Designing an antibody Fv against a DUF5519 family protein

The target, a DUF5519 family protein from Gammaproteobacteria: MAKLRKKLITELEKISGVDIHLWRPDRDFMVIDYKGKEIAHFHGNNEIDIRLSPEFVKKEGLVQAPNRIGHLNRKNGGTWLVCRFTRESHLAEVKRLVNVAIELR

The starting Fv: VH: QVQLQQPGAELVKPGTSMKLSCKASGYTFTEYDMHWVKQRPGQGLEWIGMIIPKYDDIKYNENFKSKATLTVDKSSSTAYMQFSSLTSEDSAVYYCVREYYDKELKISVMAYWGQGTTLTVSS VL: DIVLTQSPASLAVSLGQRATISCRASESLLYRGKNYLHWYQQKPGQPPKLLIFRASTLQSGIPVRFSGSGSRTDFTLTINPVEADDVATYYCHQSFKGPSTFGSGTKLEIK

In silico complex, binder last:
């Protein structure tokens, strides 16, 4: 469980402009910033919420057909994708989505 | 100006349930986290848990998970703590506390305290 | 859970003298160059009041006679000089790991 999150963090920290840190350490709340702005955050060891855009959500049809590892947060206008990663095979898609969030910046 | 309004005192019987309120004003309710803290008479402070309105998330001290349920009503800017089955050990002052948050200093700290509700559980 | 051990439990200090209060954490509170240890003052009938955050940063509006020092596991609150208004109980608090925890308090009195 913590092994997958640690591996993902190690890989994402290599991206220029990405900073990953505990925002509120007392609850293990870890955020991913790109050039000073939050693009994602972890909920525990196996969930990552990724900030997309209304345009991307519409273009990819995510309201009608959830991503294979995640679903839109039904609150807050639906631009945050809630992803679970419980296997190493999930990490490639998480990394792709984080790069999408970077490109949407 | 940040204000957290709590009832001053509540007297209840053991075995009942009770809901304490904390009405927030002077800021945008959903932009800041709020904590709940217990203080028994003449004793120290215990962190109960917190509400993270931005992410619709709640964190609990494990010791309080079976005793208390934290909720919010965003439309009224009010946080609640619901007790299950009160005992004399629940008699205490209960504070709601809003965080002070500074992105550049990278800090979140409990800074804005309500006046507290004195809960007395008496047979 | 991180345990915070405060000493002494009570302290009597003459007006104008220095008061020193210790807080020891059961594990390091240092993360990315910052110590997640905070100090509060509580007077009878009042909620706690934040004095110092991140070990040594003085909260706005707090007199400079309050200072904090230390790192990792050993932290100190210093009040110098002590004034009559400082009669209170002082708590340390950590926000590094959940559940966040408080020290047991140090009661300051004027002798």
């Amino acid at each position: 469980m913590a092994k997958l999150r640690k591996k993902l963090i190690t890989e994402l920290e290599k991206i220029s402009g990405v900073d990953i840190h505990l925002w509120r350490p007392d609850r293990d709340f870890m955020v991913i910033d790109y050039k000073g702005k939050e693009i994602a955050h972890f909920h525990g060891n196996n969930e990552i919420d990724i900030r997309l855009s209304p345009e991307f959500v519409k273009k990819e049809g995510l309201v009608q057909a959830p991503n294979r590892i995640g679903h839109l947060n039904r609150k807050n206008g639906g631009t945050w994708l809630v992803c679970r990663f419980t296997r190493e095979s999930h990490l490639a898609e998480v990394k792709r989505l984080v790069n999408v969030a970077i490109e949407l910046r | 100006q940040v204000q957290l309004q709590q009832p001053g005192a509540e007297l209840v019987k053991p075995g009942t349930s009770m809901k304490l309120s904390c009405k927030a004003s002077g800021y945008t309710f959903t932009e800041y986290d709020m904590h709940w803290v217990k203080q028994r008479p003449g004793q120290g402070l215990e962190w109960i848990g917190m509400i993270i309105p931005k992410y619709d998330d709640i964190k609990y001290n494990e010791n309080f998970k079976s005793k208390a349920t934290l909720t919010v009503d965003k439309s009224s800017s009010t946080a609640y703590m619901q007790f299950s089955s009160l005992t004399s050990e629940d008699s205490a002052v209960y504070y709601c506390v809003r965080e002070y948050y500074d992105k550049e200093l990278k800090i979140s700290v409990m800074a804005y305290w309500g006046q507290g509700t004195t809960l007395t559980v008496s047979s | 859970d991180i345990v915070l051990t405060q000493s002494p439990a009570s302290l009597a200090v003459s007006l104008g003298q220095r008061a020193t209060i210790s807080c020891r954490a059961s594990e390091s509170l240092l993360y990315r160059g910052k110590n997640y240890l905070h100090w509060y003052q509580q007077k009878p009938g009042q909620p706690p009041k934040l004095l110092i955050f991140r070990a040594s940063t003085l909260q706005s509006g707090i007199p400079v006679r309050f200072s904090g020092s230390g790192s990792r596991t050993d932290f100190t609150l210093t009040i110098n000089p002590v004034e009559a208004d400082d009669v209170a109980t002082y708590y340390c608090h950590q926000s590094f790991k959940g559940p966040s925890t408080f020290g047991s308090g140090t009661k300051l009195e004027i002798k």

The site takes in a target loop running from Trp23 to Phe29, the strand residues Asp19, His21, Leu22, Val31, Glu38, His41 and His43, and a stretch of loop and short helix from Asn67 to Arg74. Binder residues are marked HC (heavy chain) or LC (light chain) and numbered sequentially along each chain; unmarked residues belong to the target.

Every structure here is modelled, and every outcome comes from comparing predicted interfaces, with nothing measured. Each mutant carries one swap and is compared with the parent sequence, the best design up to that point.

1. What happens if we change LC glycine 98 to leucine? This CDR-L3 glycine has no contacts we can trust, because the starting Fv cannot be placed reliably on the target. The mutant ranks higher and becomes the parent sequence. LC Leu98 rests against Asp26, so a side chain here may give the antibody a foothold on the target loop.

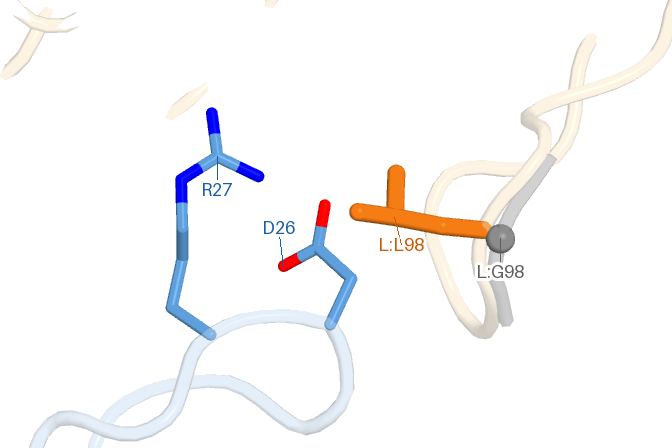
LC glycine 98 to leucine beside Asp26 and Arg27, with the old residue in gray, the new one in orange and the target's residues in blue. Throughout, dashed lines are the polar contacts of just the one model drawn; the text goes by what most predictions agree on, which may be fewer bonds.

2. Does it matter if we turn HC tyrosine 101 to phenylalanine? The tyrosine, in CDR-H3, lies against Trp23. Predicted binding is improved, and the swap is kept. The phenylalanine still meets Trp23, while HC Lys103 gains a salt bridge with Glu38 and HC Ser108 stops pressing on Arg24. A ring without a hydroxyl may suit this nonpolar neighbour better and let the loop settle differently.

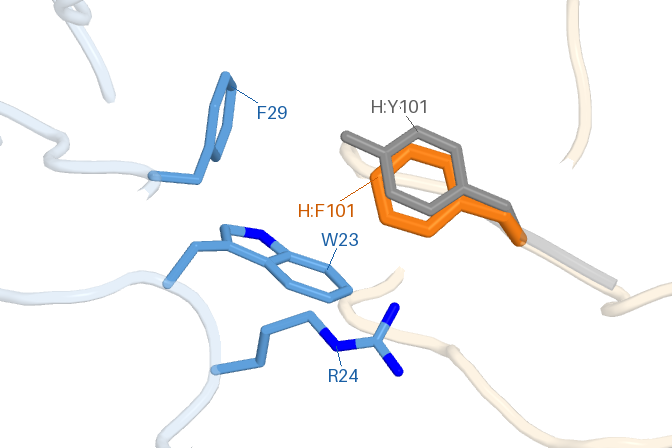
HC tyrosine 101 to phenylalanine, with Trp23, Arg24 and Phe29.

3. What should we expect from HC lysine 103 to tyrosine? This CDR-H3 lysine touches Trp23 and forms the salt bridge with Glu38. The swap is predicted to stabilize the complex, so it joins the parent sequence. HC Tyr103 nestles among Trp23, Phe29, Glu38 and Gly70 and hydrogen-bonds to Glu38. The ring probably covers enough extra surface to outweigh the lost charge pair, while still giving the carboxylate a polar partner.

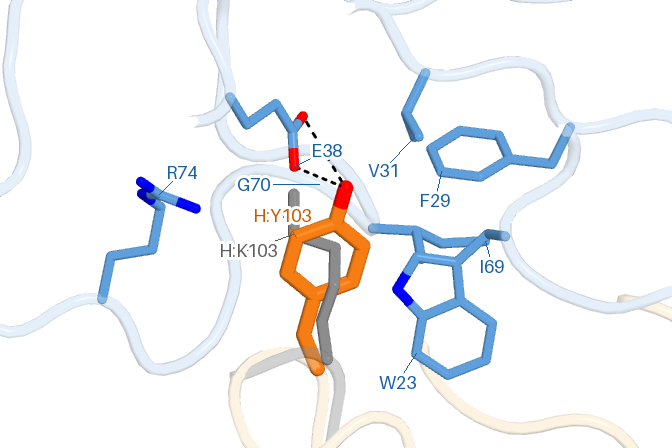
HC lysine 103 to tyrosine, with target residues including Trp23, Phe29, Glu38 and Gly70.

4. How about the same swap further along CDR-H3, HC lysine 106 to tyrosine? This lysine also leans on Trp23. Predicted binding is essentially unchanged, and the parent sequence stays. The tyrosine keeps the Trp23 contact and hydrogen-bonds to His21, and HC Tyr32 gains a hydrogen bond to Asn73, but LC Leu98 loses Asp26. The gains and the loss may simply cancel.

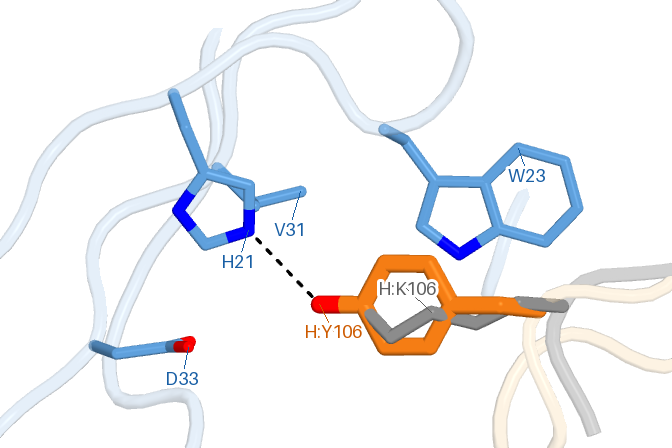
HC lysine 106 to tyrosine, with His21, Trp23, Val31 and Asp33.

5. What does LC serine 95 to asparagine do? The serine, in CDR-L3, only grazes Arg24, Pro25 and Asp26. The mutant ranks about level with the parent sequence and is not adopted. Asparagine just brushes Arg24 and Asp26, and HC Lys106 picks up a hydrogen bond to His21. Neither polar side chain seems engaged enough here to make a difference.

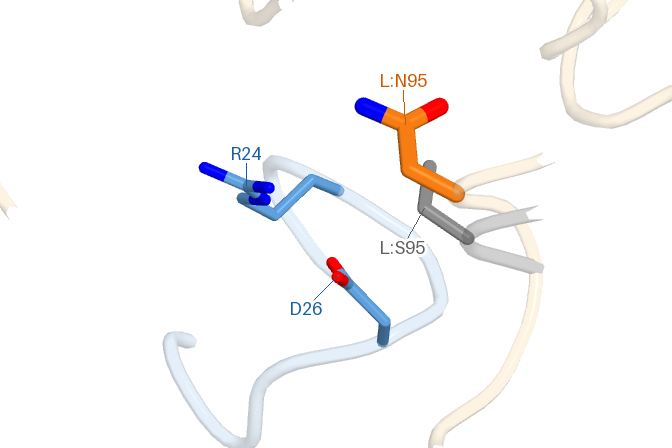
LC serine 95 to asparagine, with Arg24 and Asp26.

6. Now to CDR-L1: what follows from LC tyrosine 36 to phenylalanine? The tyrosine sits against Pro25, a common pairing of aromatic ring and proline. The mutant ranks far lower and is set aside. Phenylalanine still contacts Pro25, so the contacts do not explain the drop. The hydroxyl may help position the binder's own loops, though that is a guess.

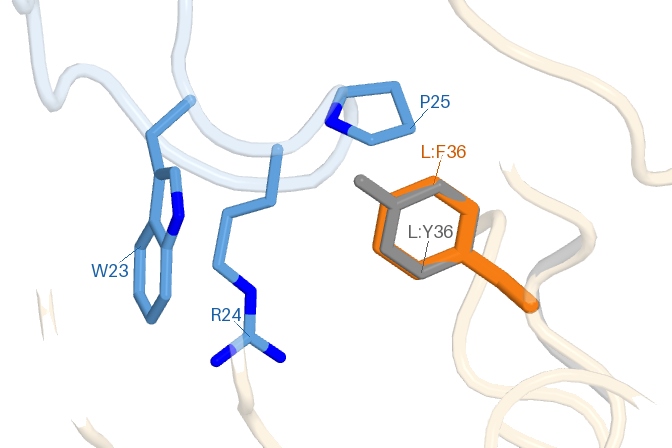
LC tyrosine 36 to phenylalanine, with Trp23, Arg24 and Pro25.

7. And if we change LC tyrosine 36 to lysine, offering Pro25 a flexible, charged chain in place of the ring? Predicted binding is sharply reduced, and the tyrosine stays. Lysine reaches Pro25 too, and new contacts join HC Tyr55 to His43 and LC Tyr31 to Arg24, but HC Ser108 loses its hydrogen bond to Arg24. Merely touching the proline appears insufficient; the ring and hydroxyl together may be what counts.

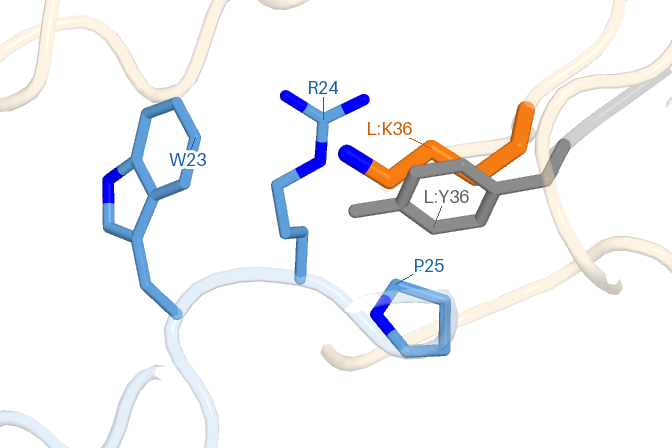
LC tyrosine 36 to lysine, with Trp23, Arg24 and Pro25.

8. How does LC tyrosine 31 to histidine fare? This CDR-L1 tyrosine hydrogen-bonds to the Leu22 backbone and lies against Leu22 and Pro25. The swap is predicted to destabilize the complex strongly and is dropped. Histidine keeps the backbone bond and the Pro25 contact but trades packing with Leu22 for Arg24. Two other hydrogen bonds disappear, HC Tyr103 to Glu38 and LC Arg32 to His21. Perhaps the shorter ring holds its bond only at the cost of the fit elsewhere.

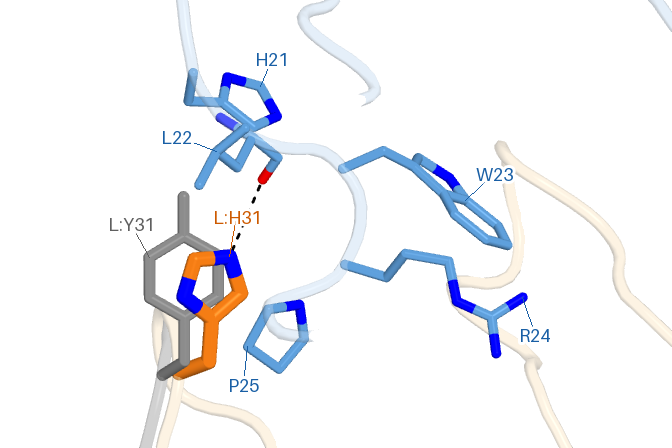
LC tyrosine 31 to histidine, with the target stretch from His21 to Pro25.

9. What comes of HC isoleucine 107 to asparagine? This CDR-H3 residue makes only glancing contact with Trp23. The mutant ranks far below the parent sequence, which is retained. Asparagine is just as marginal a contact, but the binder shifts on the target and HC Tyr103 loses both Trp23 and Phe29. The isoleucine probably supports the loop conformation that presents that tyrosine.

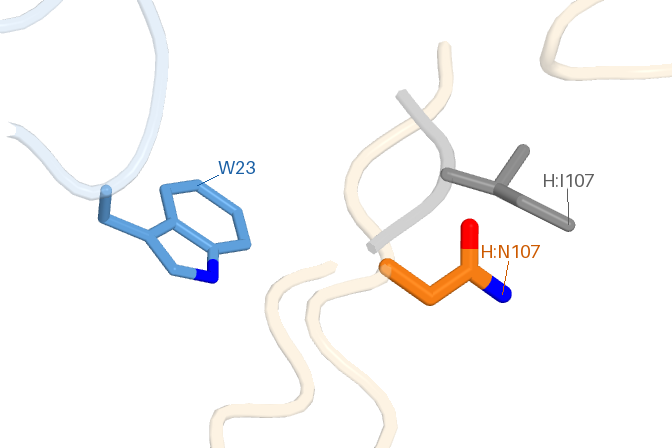
HC isoleucine 107 to asparagine, with Trp23.

10. What about a larger ring, LC tyrosine 31 to tryptophan? Recall that the tyrosine touches Leu22 and Pro25 and bonds to the Leu22 backbone. Predicted binding is greatly reduced, so the swap is discarded. Tryptophan spreads across Leu22, Trp23, Arg24 and Pro25, but the backbone bond is gone and LC Leu98 leaves Asp26. Of the three rings tried, only tyrosine both bonds to Leu22 and packs against it, which may be why it is favored.

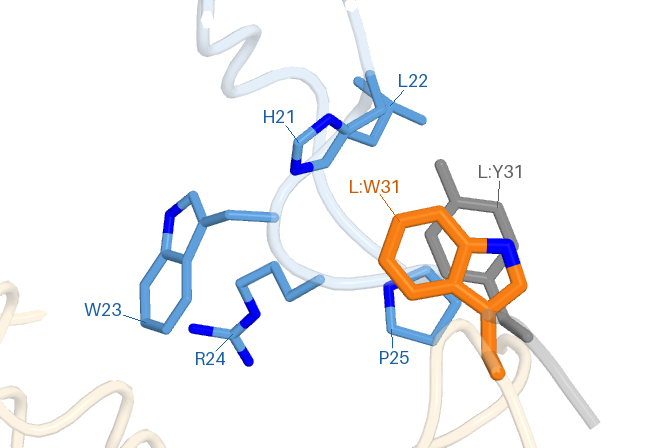
LC tyrosine 31 to tryptophan, with the target stretch from His21 to Pro25.

11. What does the model make of LC tyrosine 36 to glycine, which removes the side chain facing Pro25? It ranks the mutant far lower, and the parent sequence stands. The Fv can no longer be docked with confidence, so there are no new contacts to read. Together with phenylalanine and lysine, this suggests that the position needs the whole tyrosine.

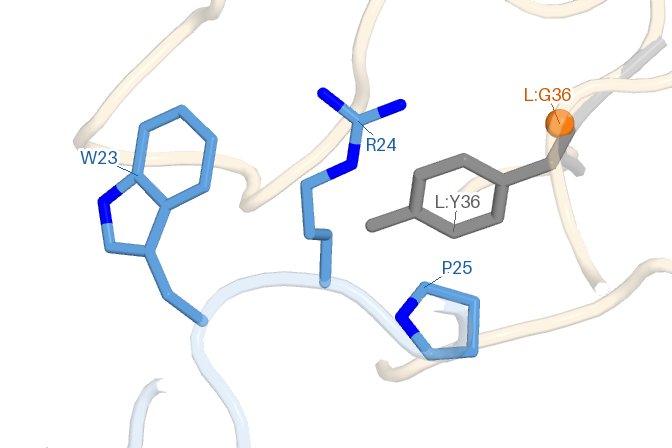
LC tyrosine 36 to glycine, with Trp23, Arg24 and Pro25.

12. Where does HC aspartate 102 to leucine lead? The aspartate, in CDR-H3, only skims Trp23. The swap is predicted to destabilize the complex markedly and is not kept. Leucine finds no consistent partner on the target, and LC Arg32 loses its hydrogen bond to His21. The aspartate may help shape the loop, since its own slight contact hardly accounts for the result.

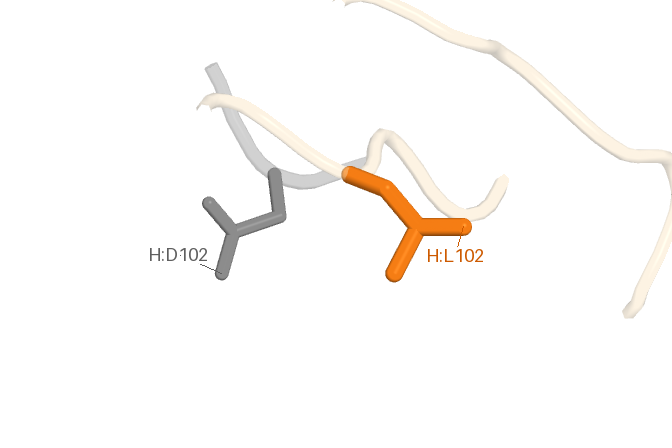
Close-up of HC aspartate 102 to leucine.

13. What is the effect of HC glutamate 99 to proline? At the base of CDR-H3, the glutamate lightly touches Arg24. This mutant ranks much lower and is left behind. Proline has no lasting hold on the target, and HC Met50 loses Arg27. Around Arg68, HC Glu31 gains a contact and HC Tyr55 a hydrogen bond, but HC Lys54 brings a like charge close. Proline's rigid backbone may distort the loop and rearrange the heavy chain's contacts.

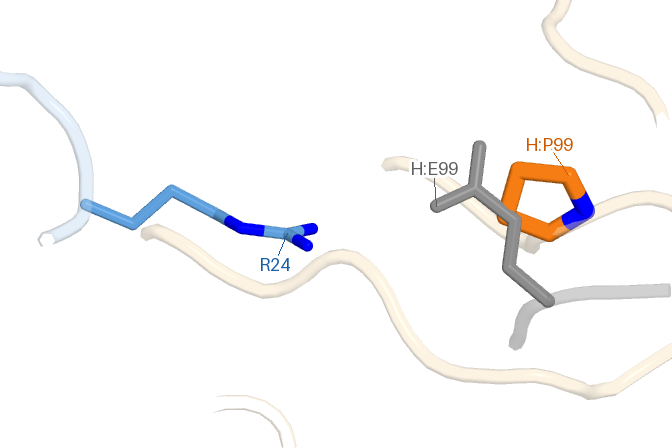
HC glutamate 99 to proline, with Arg24.

14. What happens with LC arginine 32 to glycine? This CDR-L1 arginine forms a salt bridge with Asp19 and both hydrogen-bonds to His21 and lies against it. Predicted binding is heavily reduced, and the arginine remains. The model finds no dependable placement for the mutant. Glycine can supply none of those interactions and may loosen the loop too, so the arginine looks like an anchor.

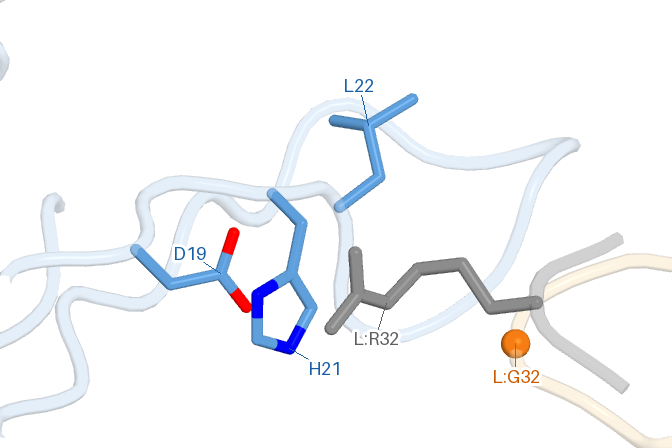
LC arginine 32 to glycine, with Asp19, His21 and Leu22.

15. How does HC aspartate 33 to asparagine compare? The aspartate, in CDR-H1, forms a salt bridge with Arg27. The mutant ranks far lower, leaving the parent sequence in place. Asparagine makes only faint contact with Arg27, and a new contact between HC Phe101 and Gly70 does not compensate. Because the two side chains are so alike in shape, the negative charge is probably what matters.

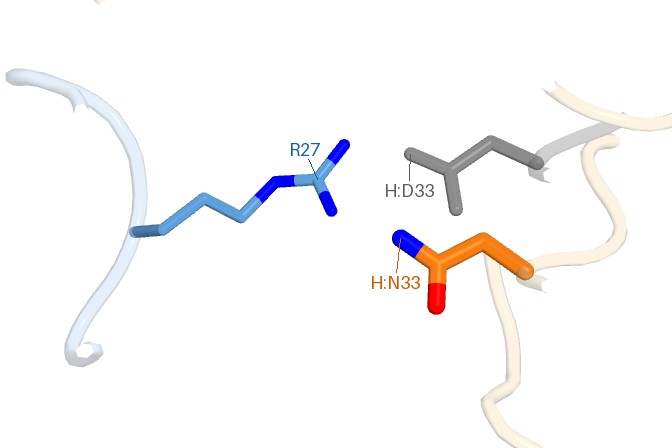
HC aspartate 33 to asparagine, with Arg27.

The best design is mutant 3, which carries LC Leu98, HC Phe101 and HC Tyr103. It ranks far higher than the start, although its predicted interface is only moderately confident.

Its sequence: VH: QVQLQQPGAELVKPGTSMKLSCKASGYTFTEYDMHWVKQRPGQGLEWIGMIIPKYDDIKYNENFKSKATLTVDKSSSTAYMQFSSLTSEDSAVYYCVREYFDYELKISVMAYWGQGTTLTVSS VL: DIVLTQSPASLAVSLGQRATISCRASESLLYRGKNYLHWYQQKPGQPPKLLIFRASTLQSGIPVRFSGSGSRTDFTLTINPVEADDVATYYCHQSFKLPSTFGSGTKLEIK

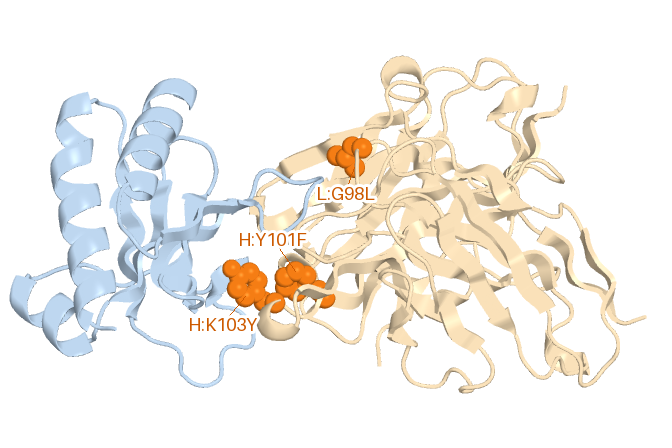
The final complex, with the target in pale blue, the binder in pale orange and the side chains that differ from the start as orange spheres.

So what does this target want? The predictions favor aromatic rings from CDR-H3 around Trp23: phenylalanine at HC 101, which also reaches Ile69, and tyrosine at HC 103, whose hydroxyl meets Glu38. Along Leu22 to Asp26, they favor tyrosines at LC 31 and LC 36 and leucine over glycine at LC 98. They also favor complementary charges, with LC Arg32 facing Asp19 and HC Asp33 facing Arg27. HC Glu104 pairs with Arg74 and HC Lys54 bonds to the Asn67 backbone, though neither was varied.

HC 106 and LC 95 each tolerate the one alternative tried. The predictions argue against replacing the two CDR-L1 tyrosines, even with similar rings, and against removing the charges at LC 32 and HC 33. They also favor keeping HC Glu99, HC Asp102 and HC Ile107, which scarcely meet the target but may hold CDR-H3 in shape.